# Edits to a minibinder against a CENP-V/GFA domain protein

The target is a CENP-V/GFA domain-containing protein from an unclassified Oleiphilus, and the sequence used may be one domain of it. Its site is a largely hydrophobic helical surface, together with neighboring strand and loop residues.

Target sequence: MTSQSFHQSASCSCTTSKITVRAQPFSRFKCHCTICQEIYNKPYAEFVVVNAKNVELNKSDQLLFAKYRRPPALTRGICQNCQSPLVGFLRLAPFLKLAFIPIDRFEDPGALPAAQGHIFYHSRSEEIDDNLPKFSGYWKSELAVSQSVLKGLIQH

Starting binder sequence: QSEAQKELLRTVKFMLKMTQANIRQIKAEAAARAAAGDDDDDDESEETIRVFERFAKLLKSLEDLLKAQQ

Backbone model:
Amino acid sequence: MTSQSFHQSASCSCTTSKITVRAQPFSRFKCHCTICQEIYNKPYAEFVVVNAKNVELNKSDQLLFAKYRRPPALTRGICQNCQSPLVGFLRLAPFLKLAFIPIDRFEDPGALPAAQGHIFYHSRSEEIDDNLPKFSGYWKSELAVSQSVLKGLIQH
Amino acid sequence: QSEAQKELLRTVKFMLKMTQANIRQIKAEAAARAAAGDDDDDDESEETIRVFERFAKLLKSLEDLLKAQQ
């Protein structure tokens, strides 16, 4: 049985919005989709994945959650005071919700798992020269995330 | 049987159903492109279907294992 010793705060840029993560995230990806590029104002976003049951919204009065039309149907919480994204949610099943949290929101990003690859790489604004796998296309990107989630749920 | 094992089994069953539905969607999209005369994506669609089918087989094996532990 794995001990649940991981406990970190994550916050928006202005610290008005804050969450607590109570379990080690099990996946990490670099996402090149156009939504991530727009919301983060970066060539790509880097995020971790954790079961939403282990995420507590401590200060969320300024988080505005909006659904994005493109699959996956991610509901993204953006702080209205600073316009920075803090957490996204995806309900995979009625009994399973995942949280997606940008790595730079955490107090100690060094404690997070290693990145596993690039997803939605067909939408990249620039080539990334590293040794990580690069998944292009919607379906291959979704499968890469789904496989990583399954592995994390088994090991949890 | 623990509640954690029951939750994992339920999750695996749901993921299997979703994966099978995704395979049908990928096939339907490929068929629609072929009907429109655009077959440039056929090799990629076939590869994508193959990897999804491998994942479905993994999920089915895991479902069977978890049921045996019930």

The 70-residue binder meets this site with two helices. Helix 1 runs from target L153, past the patch spanning L92 to F95, to W139. Helix 2 lies along the target's helical surface from W139 to I154. All structures and changes in binding described here are computed, and none has been checked by experiment. Each variant edits the best binder so far, called the incumbent, and is compared with it.

1. The edit modeled here is M15→V, and it appears to impair binding severely. On helix 1, methionine rests against target L150, whereas the shorter valine holds no steady contact. Binder F55 also loses touch with target S146, suggesting that methionine's reach supports the packing around it.

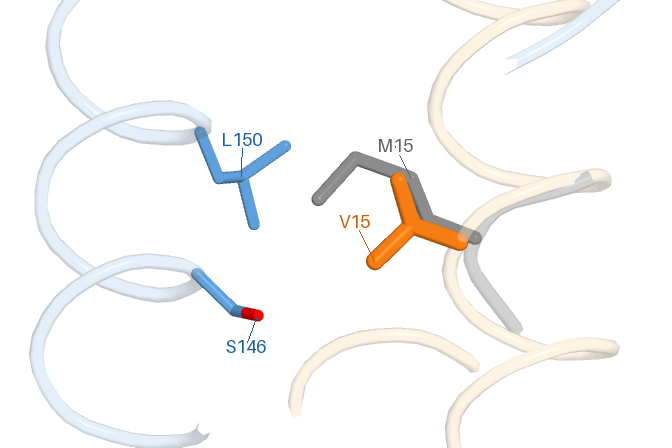
M15→V is shown with target S146 and L150, with the old side chain in gray, the new one in orange and target residues in blue. Only one of the repeated predictions is pictured each time, with dashes for its possible hydrogen bonds; only those that persist from model to model count as bonds in the text.

2. The binder is altered by V12→W/L59→A, and its predicted grip is greatly loosened. V12 on helix 1 only grazes target L150, while L59 on helix 2 packs against it. The variant cannot be placed reliably on the target. Tryptophan may crowd the interface or alanine may leave a hollow, but the two effects cannot be separated.

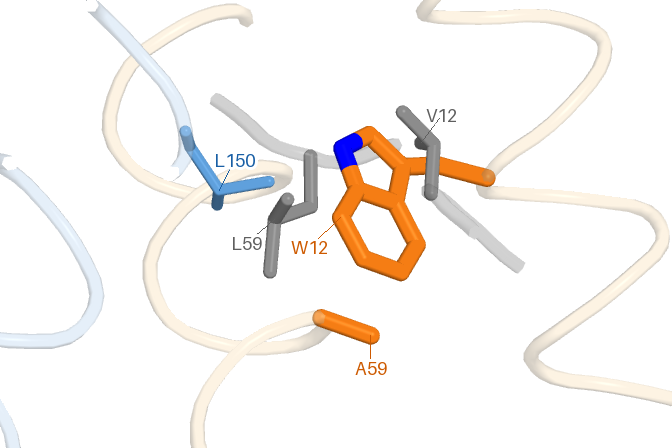
V12→W/L59→A is shown with target L150.

3. The binder with F52→Y is predicted to outbind the incumbent. On helix 2, phenylalanine lies against target W139 and L143. Tyrosine keeps both contacts and adds hydrogen bonds to the target's W139 backbone and to E142. The likely benefit is that its hydroxyl finds polar partners while the ring stays on the hydrophobic surface. The edit is carried forward in the new incumbent.

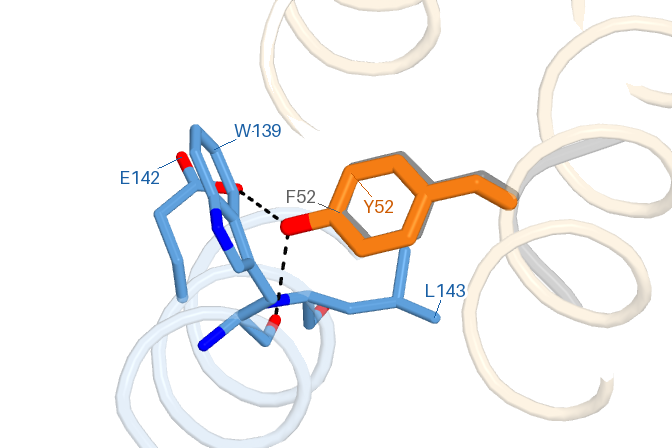
F52→Y is shown with target W139, E142 and L143.

4. Modeling L8→A points to much weaker binding. The leucine, early in helix 1, nestles against target L153 and I154, and with alanine no dependable bound arrangement emerges. A lone methyl group is probably too small to cover this hydrophobic end of the site.

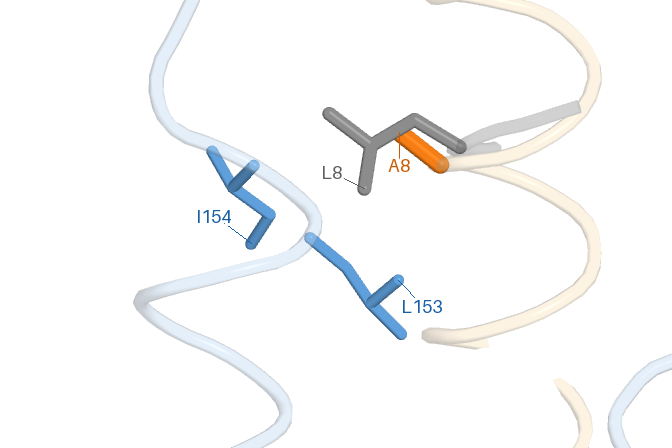
L8→A is shown with target L153 and I154.

5. With L8→Q/E47→Y, the binder's computed grip slackens sharply. Polar glutamine replaces the leucine that covers target L153 and I154, and tyrosine replaces a helix 2 glutamate that brushes target K140. The new contacts are uncertain. Losing leucine could be explanation enough, given the alanine result, though tyrosine may contribute.

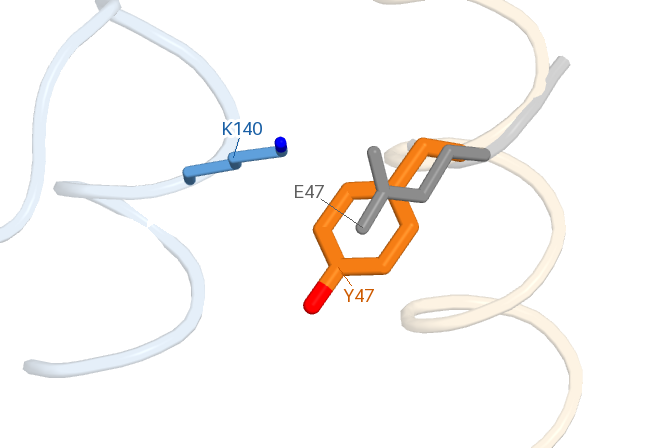
E47→Y is shown with target K140, with the variant laid onto the earlier design's pose.

6. The binder with F14→L/E44→Y is expected to fall far short of the incumbent. The F14 ring on helix 1 spans target L92, A93, P94 and F95, while E44 on helix 2 just reaches target K140. The variant has no trustworthy placement. Leucine may fit the patch poorly, or the loss of a negative charge near the lysine may matter.

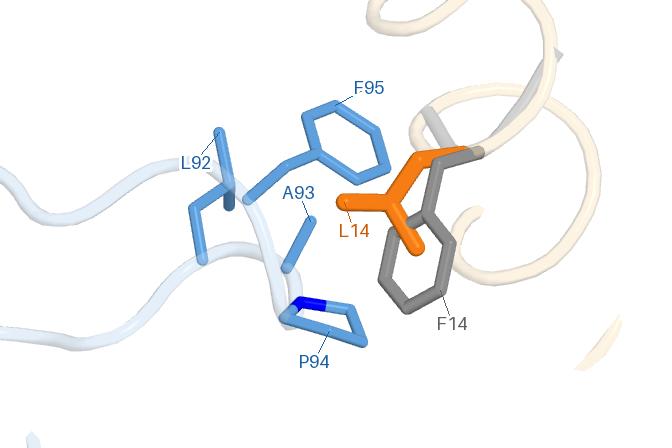
F14→L is shown with target L92, A93, P94 and F95, with the variant laid onto the earlier design's pose.

7. In this case the edit is V51→I, which appears in the model to leave binding about the same. Both side chains sit against target L143 from helix 2. Both are hydrophobic and branch near the backbone, and isoleucine's extra carbon seems to add little.

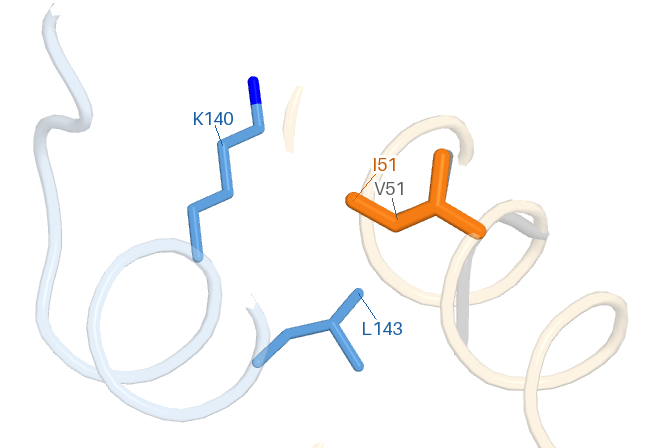
V51→I is shown with target K140 and L143.

8. The binder receives L59→D, and its predicted hold becomes much weaker. Leucine packs against target L150, but aspartate only skims that residue and Q147. Elsewhere, binder L8, F14 and F55 lose their contacts with target L153, P94 and S146, respectively. A charge on this hydrophobic face probably unsettles the wider interface, and a new hydrogen bond from binder N22 to target E142 does not compensate.

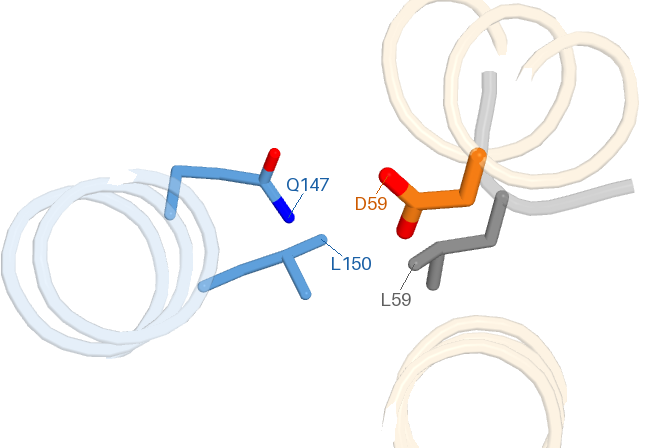
L59→D is shown with target Q147 and L150.

9. The variant with Y52→K/F55→S is predicted to underperform the incumbent badly. Helix 2 gives up two rings: the hydrogen-bonding Y52 on target W139 and L143, and F55, which lies across target L143, S146, Q147 and L150. No convincing complex results. Charged lysine and small serine are unlikely to replace so much packing surface, although their shares in the loss are unknown.

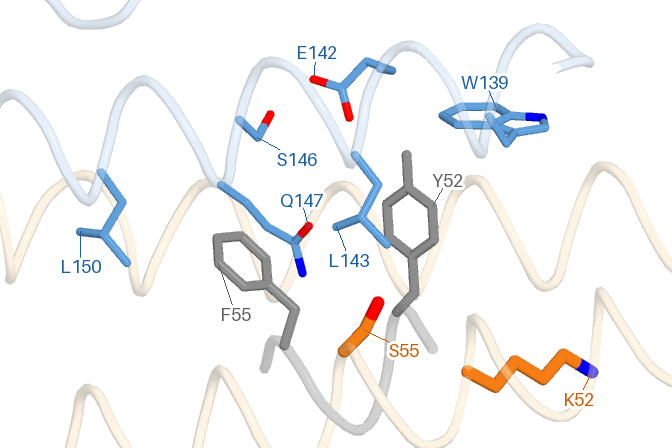
Y52→K/F55→S is shown with target W139, E142, L143, S146, Q147 and L150, with the variant laid onto the earlier design's pose.

10. The pair modeled here is F14→L/E44→Q, and it appears to impair binding heavily. The binder shifts position, and neither new residue keeps a steady contact, so the ring's packing on target L92 through F95 and the light touch on K140 are gone. Both variants with L14 also remove binder E44, so leucine cannot be blamed alone.

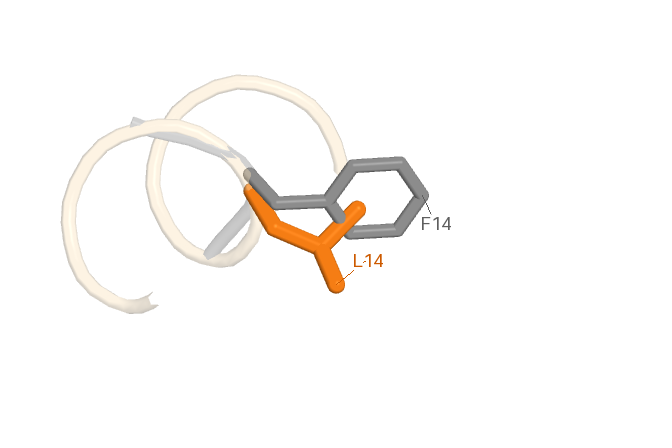
F14→L is shown with the old binder laid onto the new pose and no target residue close enough to draw.

11. The binder is changed by Q25→W/L59→S, which greatly loosens its modeled grip. Q25 on helix 1 leans on target W139, and L59 on target L150. How the variant sits is unresolved. Serine removes hydrophobic bulk, as the other replacements of L59 do, and tryptophan may be too large for the space glutamine occupies.

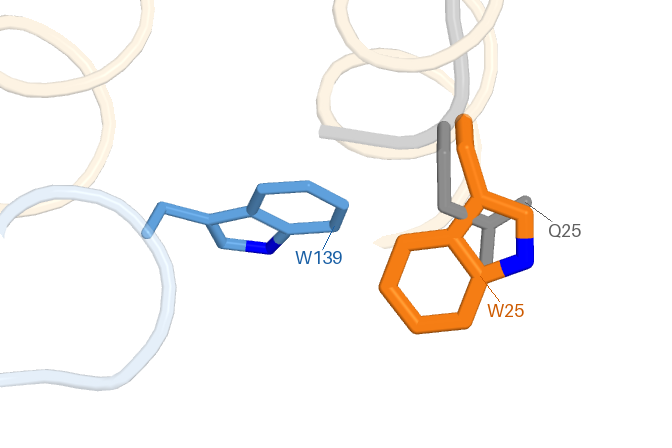
Q25→W is shown with target W139, with the variant laid onto the earlier design's pose.

12. The binder with T11→S/Y52→K is computed to trail the incumbent by a wide margin. T11 on helix 1 has only glancing contact with target F95, L96 and L153, whereas Y52 both packs and hydrogen-bonds around target W139. No reliable new contacts can be read. Losing tyrosine is the likelier cause, but Y52→K is not tested alone.

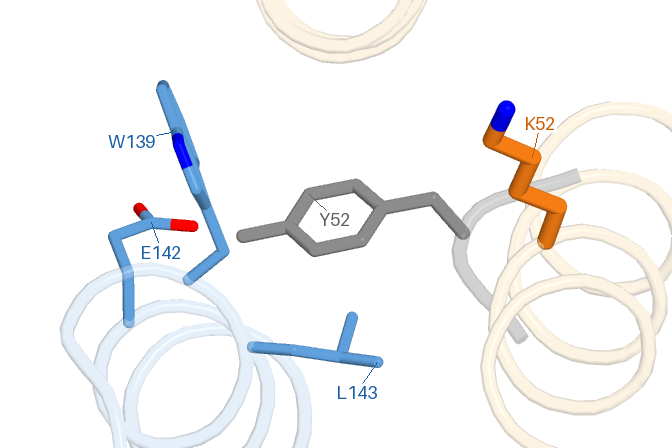
Y52→K is shown with target W139, E142 and L143, with the variant laid onto the earlier design's pose.

13. When F14→N is modeled, binding appears far weaker. Asparagine makes no lasting contact in place of the ring on target L92 through F95, and the binder moves. Binder L8 and R10 come away from target L153 and F95, and Y52 loses its hydrogen bond to target E142. This single edit suggests that a polar amide cannot anchor helix 1 on the nonpolar patch.

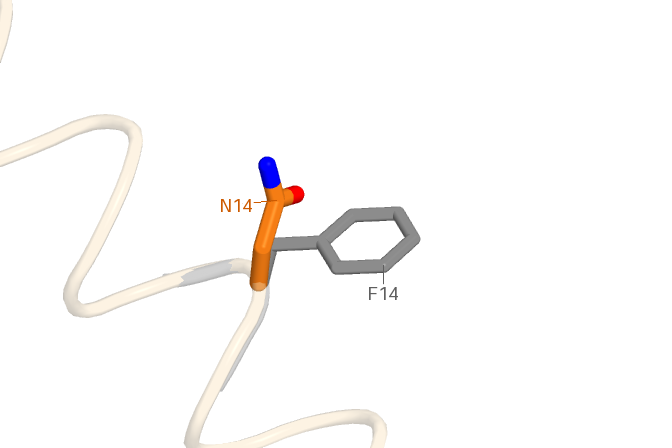
F14→N is shown with the old binder laid onto the new pose and no target residue close enough to draw.

14. The binder takes Q25→A, and its expected grip is loosened drastically. Glutamine lies against target W139, and the alanine variant finds no well-defined position. Although its tip is polar, glutamine has methylene groups and a flat amide that can cover an aromatic ring, which alanine probably cannot reach.

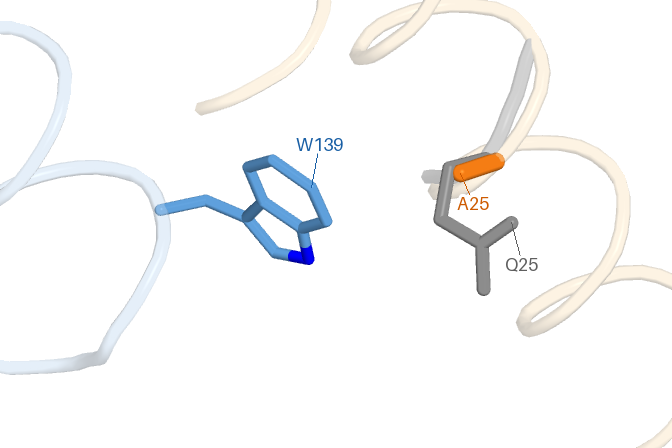
Q25→A is shown with target W139, with the variant laid onto the earlier design's pose.

15. The binder with E47→D roughly matches the incumbent in predicted binding. Glutamate makes only marginal contact with target K140, while aspartate forms a salt bridge to it. Ion pairs at an interface's rim compete with water, which may explain why this one brings no clear gain. The edit is not kept.

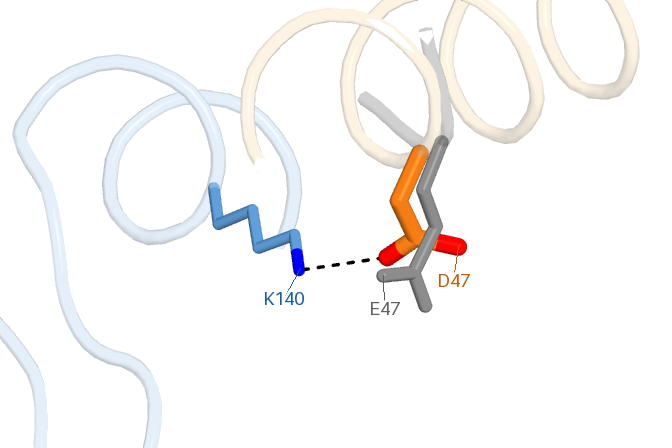
E47→D is shown with target K140.

16. The edits modeled here are I26→M/T48→N, and they appear to leave binding essentially unaffected. On helix 1, methionine preserves isoleucine's packing against target W139. On helix 2, threonine's faint contacts give way to an asparagine that rests on target W139 and hydrogen-bonds to K140. However, binder E29 loses its hydrogen bond and packing with that tryptophan, so gains and losses may cancel. The incumbent stays.

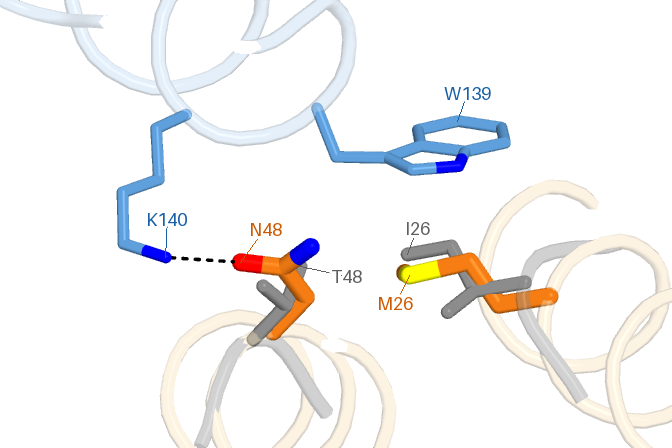
I26→M/T48→N is shown with target W139 and K140.

17. The binder is altered by I26→E/E47→R, and its predicted hold weakens greatly. A carboxylate replaces the hydrophobic contact on target W139, and a positive charge replaces a negative one near target K140. Either the cost of burying glutamate or repulsion from arginine could be responsible, but the variant's placement is too uncertain to tell.

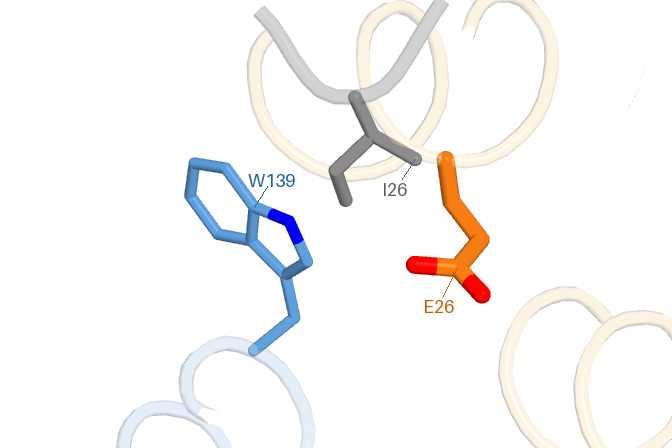
I26→E is shown with target W139, with the variant laid onto the earlier design's pose.

18. The binder with F14→V/V51→L is predicted to outbind the incumbent. V14 retains target L92, A93 and F95 but gives up P94. L51 only brushes target K140 and L143, where valine packs against L143. Meanwhile, binder T11 settles onto target L96, perhaps because a compact residue at position 14 lets helix 1 sit closer. The contacts do not fully explain the gain, and neither edit can be credited alone. Both are carried forward.

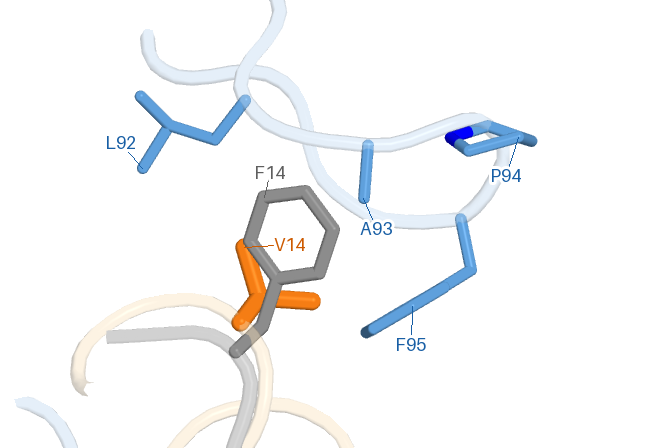
F14→V is shown with target L92, A93, P94 and F95.

The best design overall carries F14→V/V51→L/F52→Y. It is predicted to bind better than the starting design, and its interface is modeled with confidence.

Final binder sequence: QSEAQKELLRTVKVMLKMTQANIRQIKAEAAARAAAGDDDDDDESEETIRLYERFAKLLKSLEDLLKAQQ

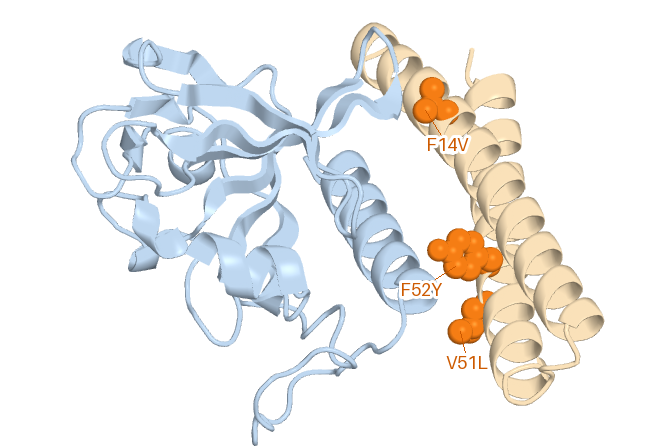
The whole final complex is shown with the target in pale blue, the binder in pale orange and the side chains that differ from the start as orange spheres.

For this target, the predictions favor broad hydrophobic coverage by both binder helices. That means a leucine at position 8 against target L153 and I154, and the reach of M15 and L59 around target L150, with F55 alongside. Position 14 seems to need a nonpolar side chain of suitable shape for target L92, A93 and F95: phenylalanine serves, as does valine when paired with L51. Around target W139, the predictions favor keeping binder Q25, a hydrophobic residue at 26 and a tyrosine at 52, whose combination of packing and hydrogen bonding accompanies the only gain traced to a single edit.

At the rim, binder E44 and E47 form salt bridges with target K140 in the final model, and binder E7 pairs with target K53. Acidic residues suit these spots, although an added polar contact does not by itself ensure better predicted binding. The predictions argue against shortening the side chains at binder positions 8, 15 and 25, and against putting polar or charged groups in place of hydrophobic contacts, most clearly at 14 and 59.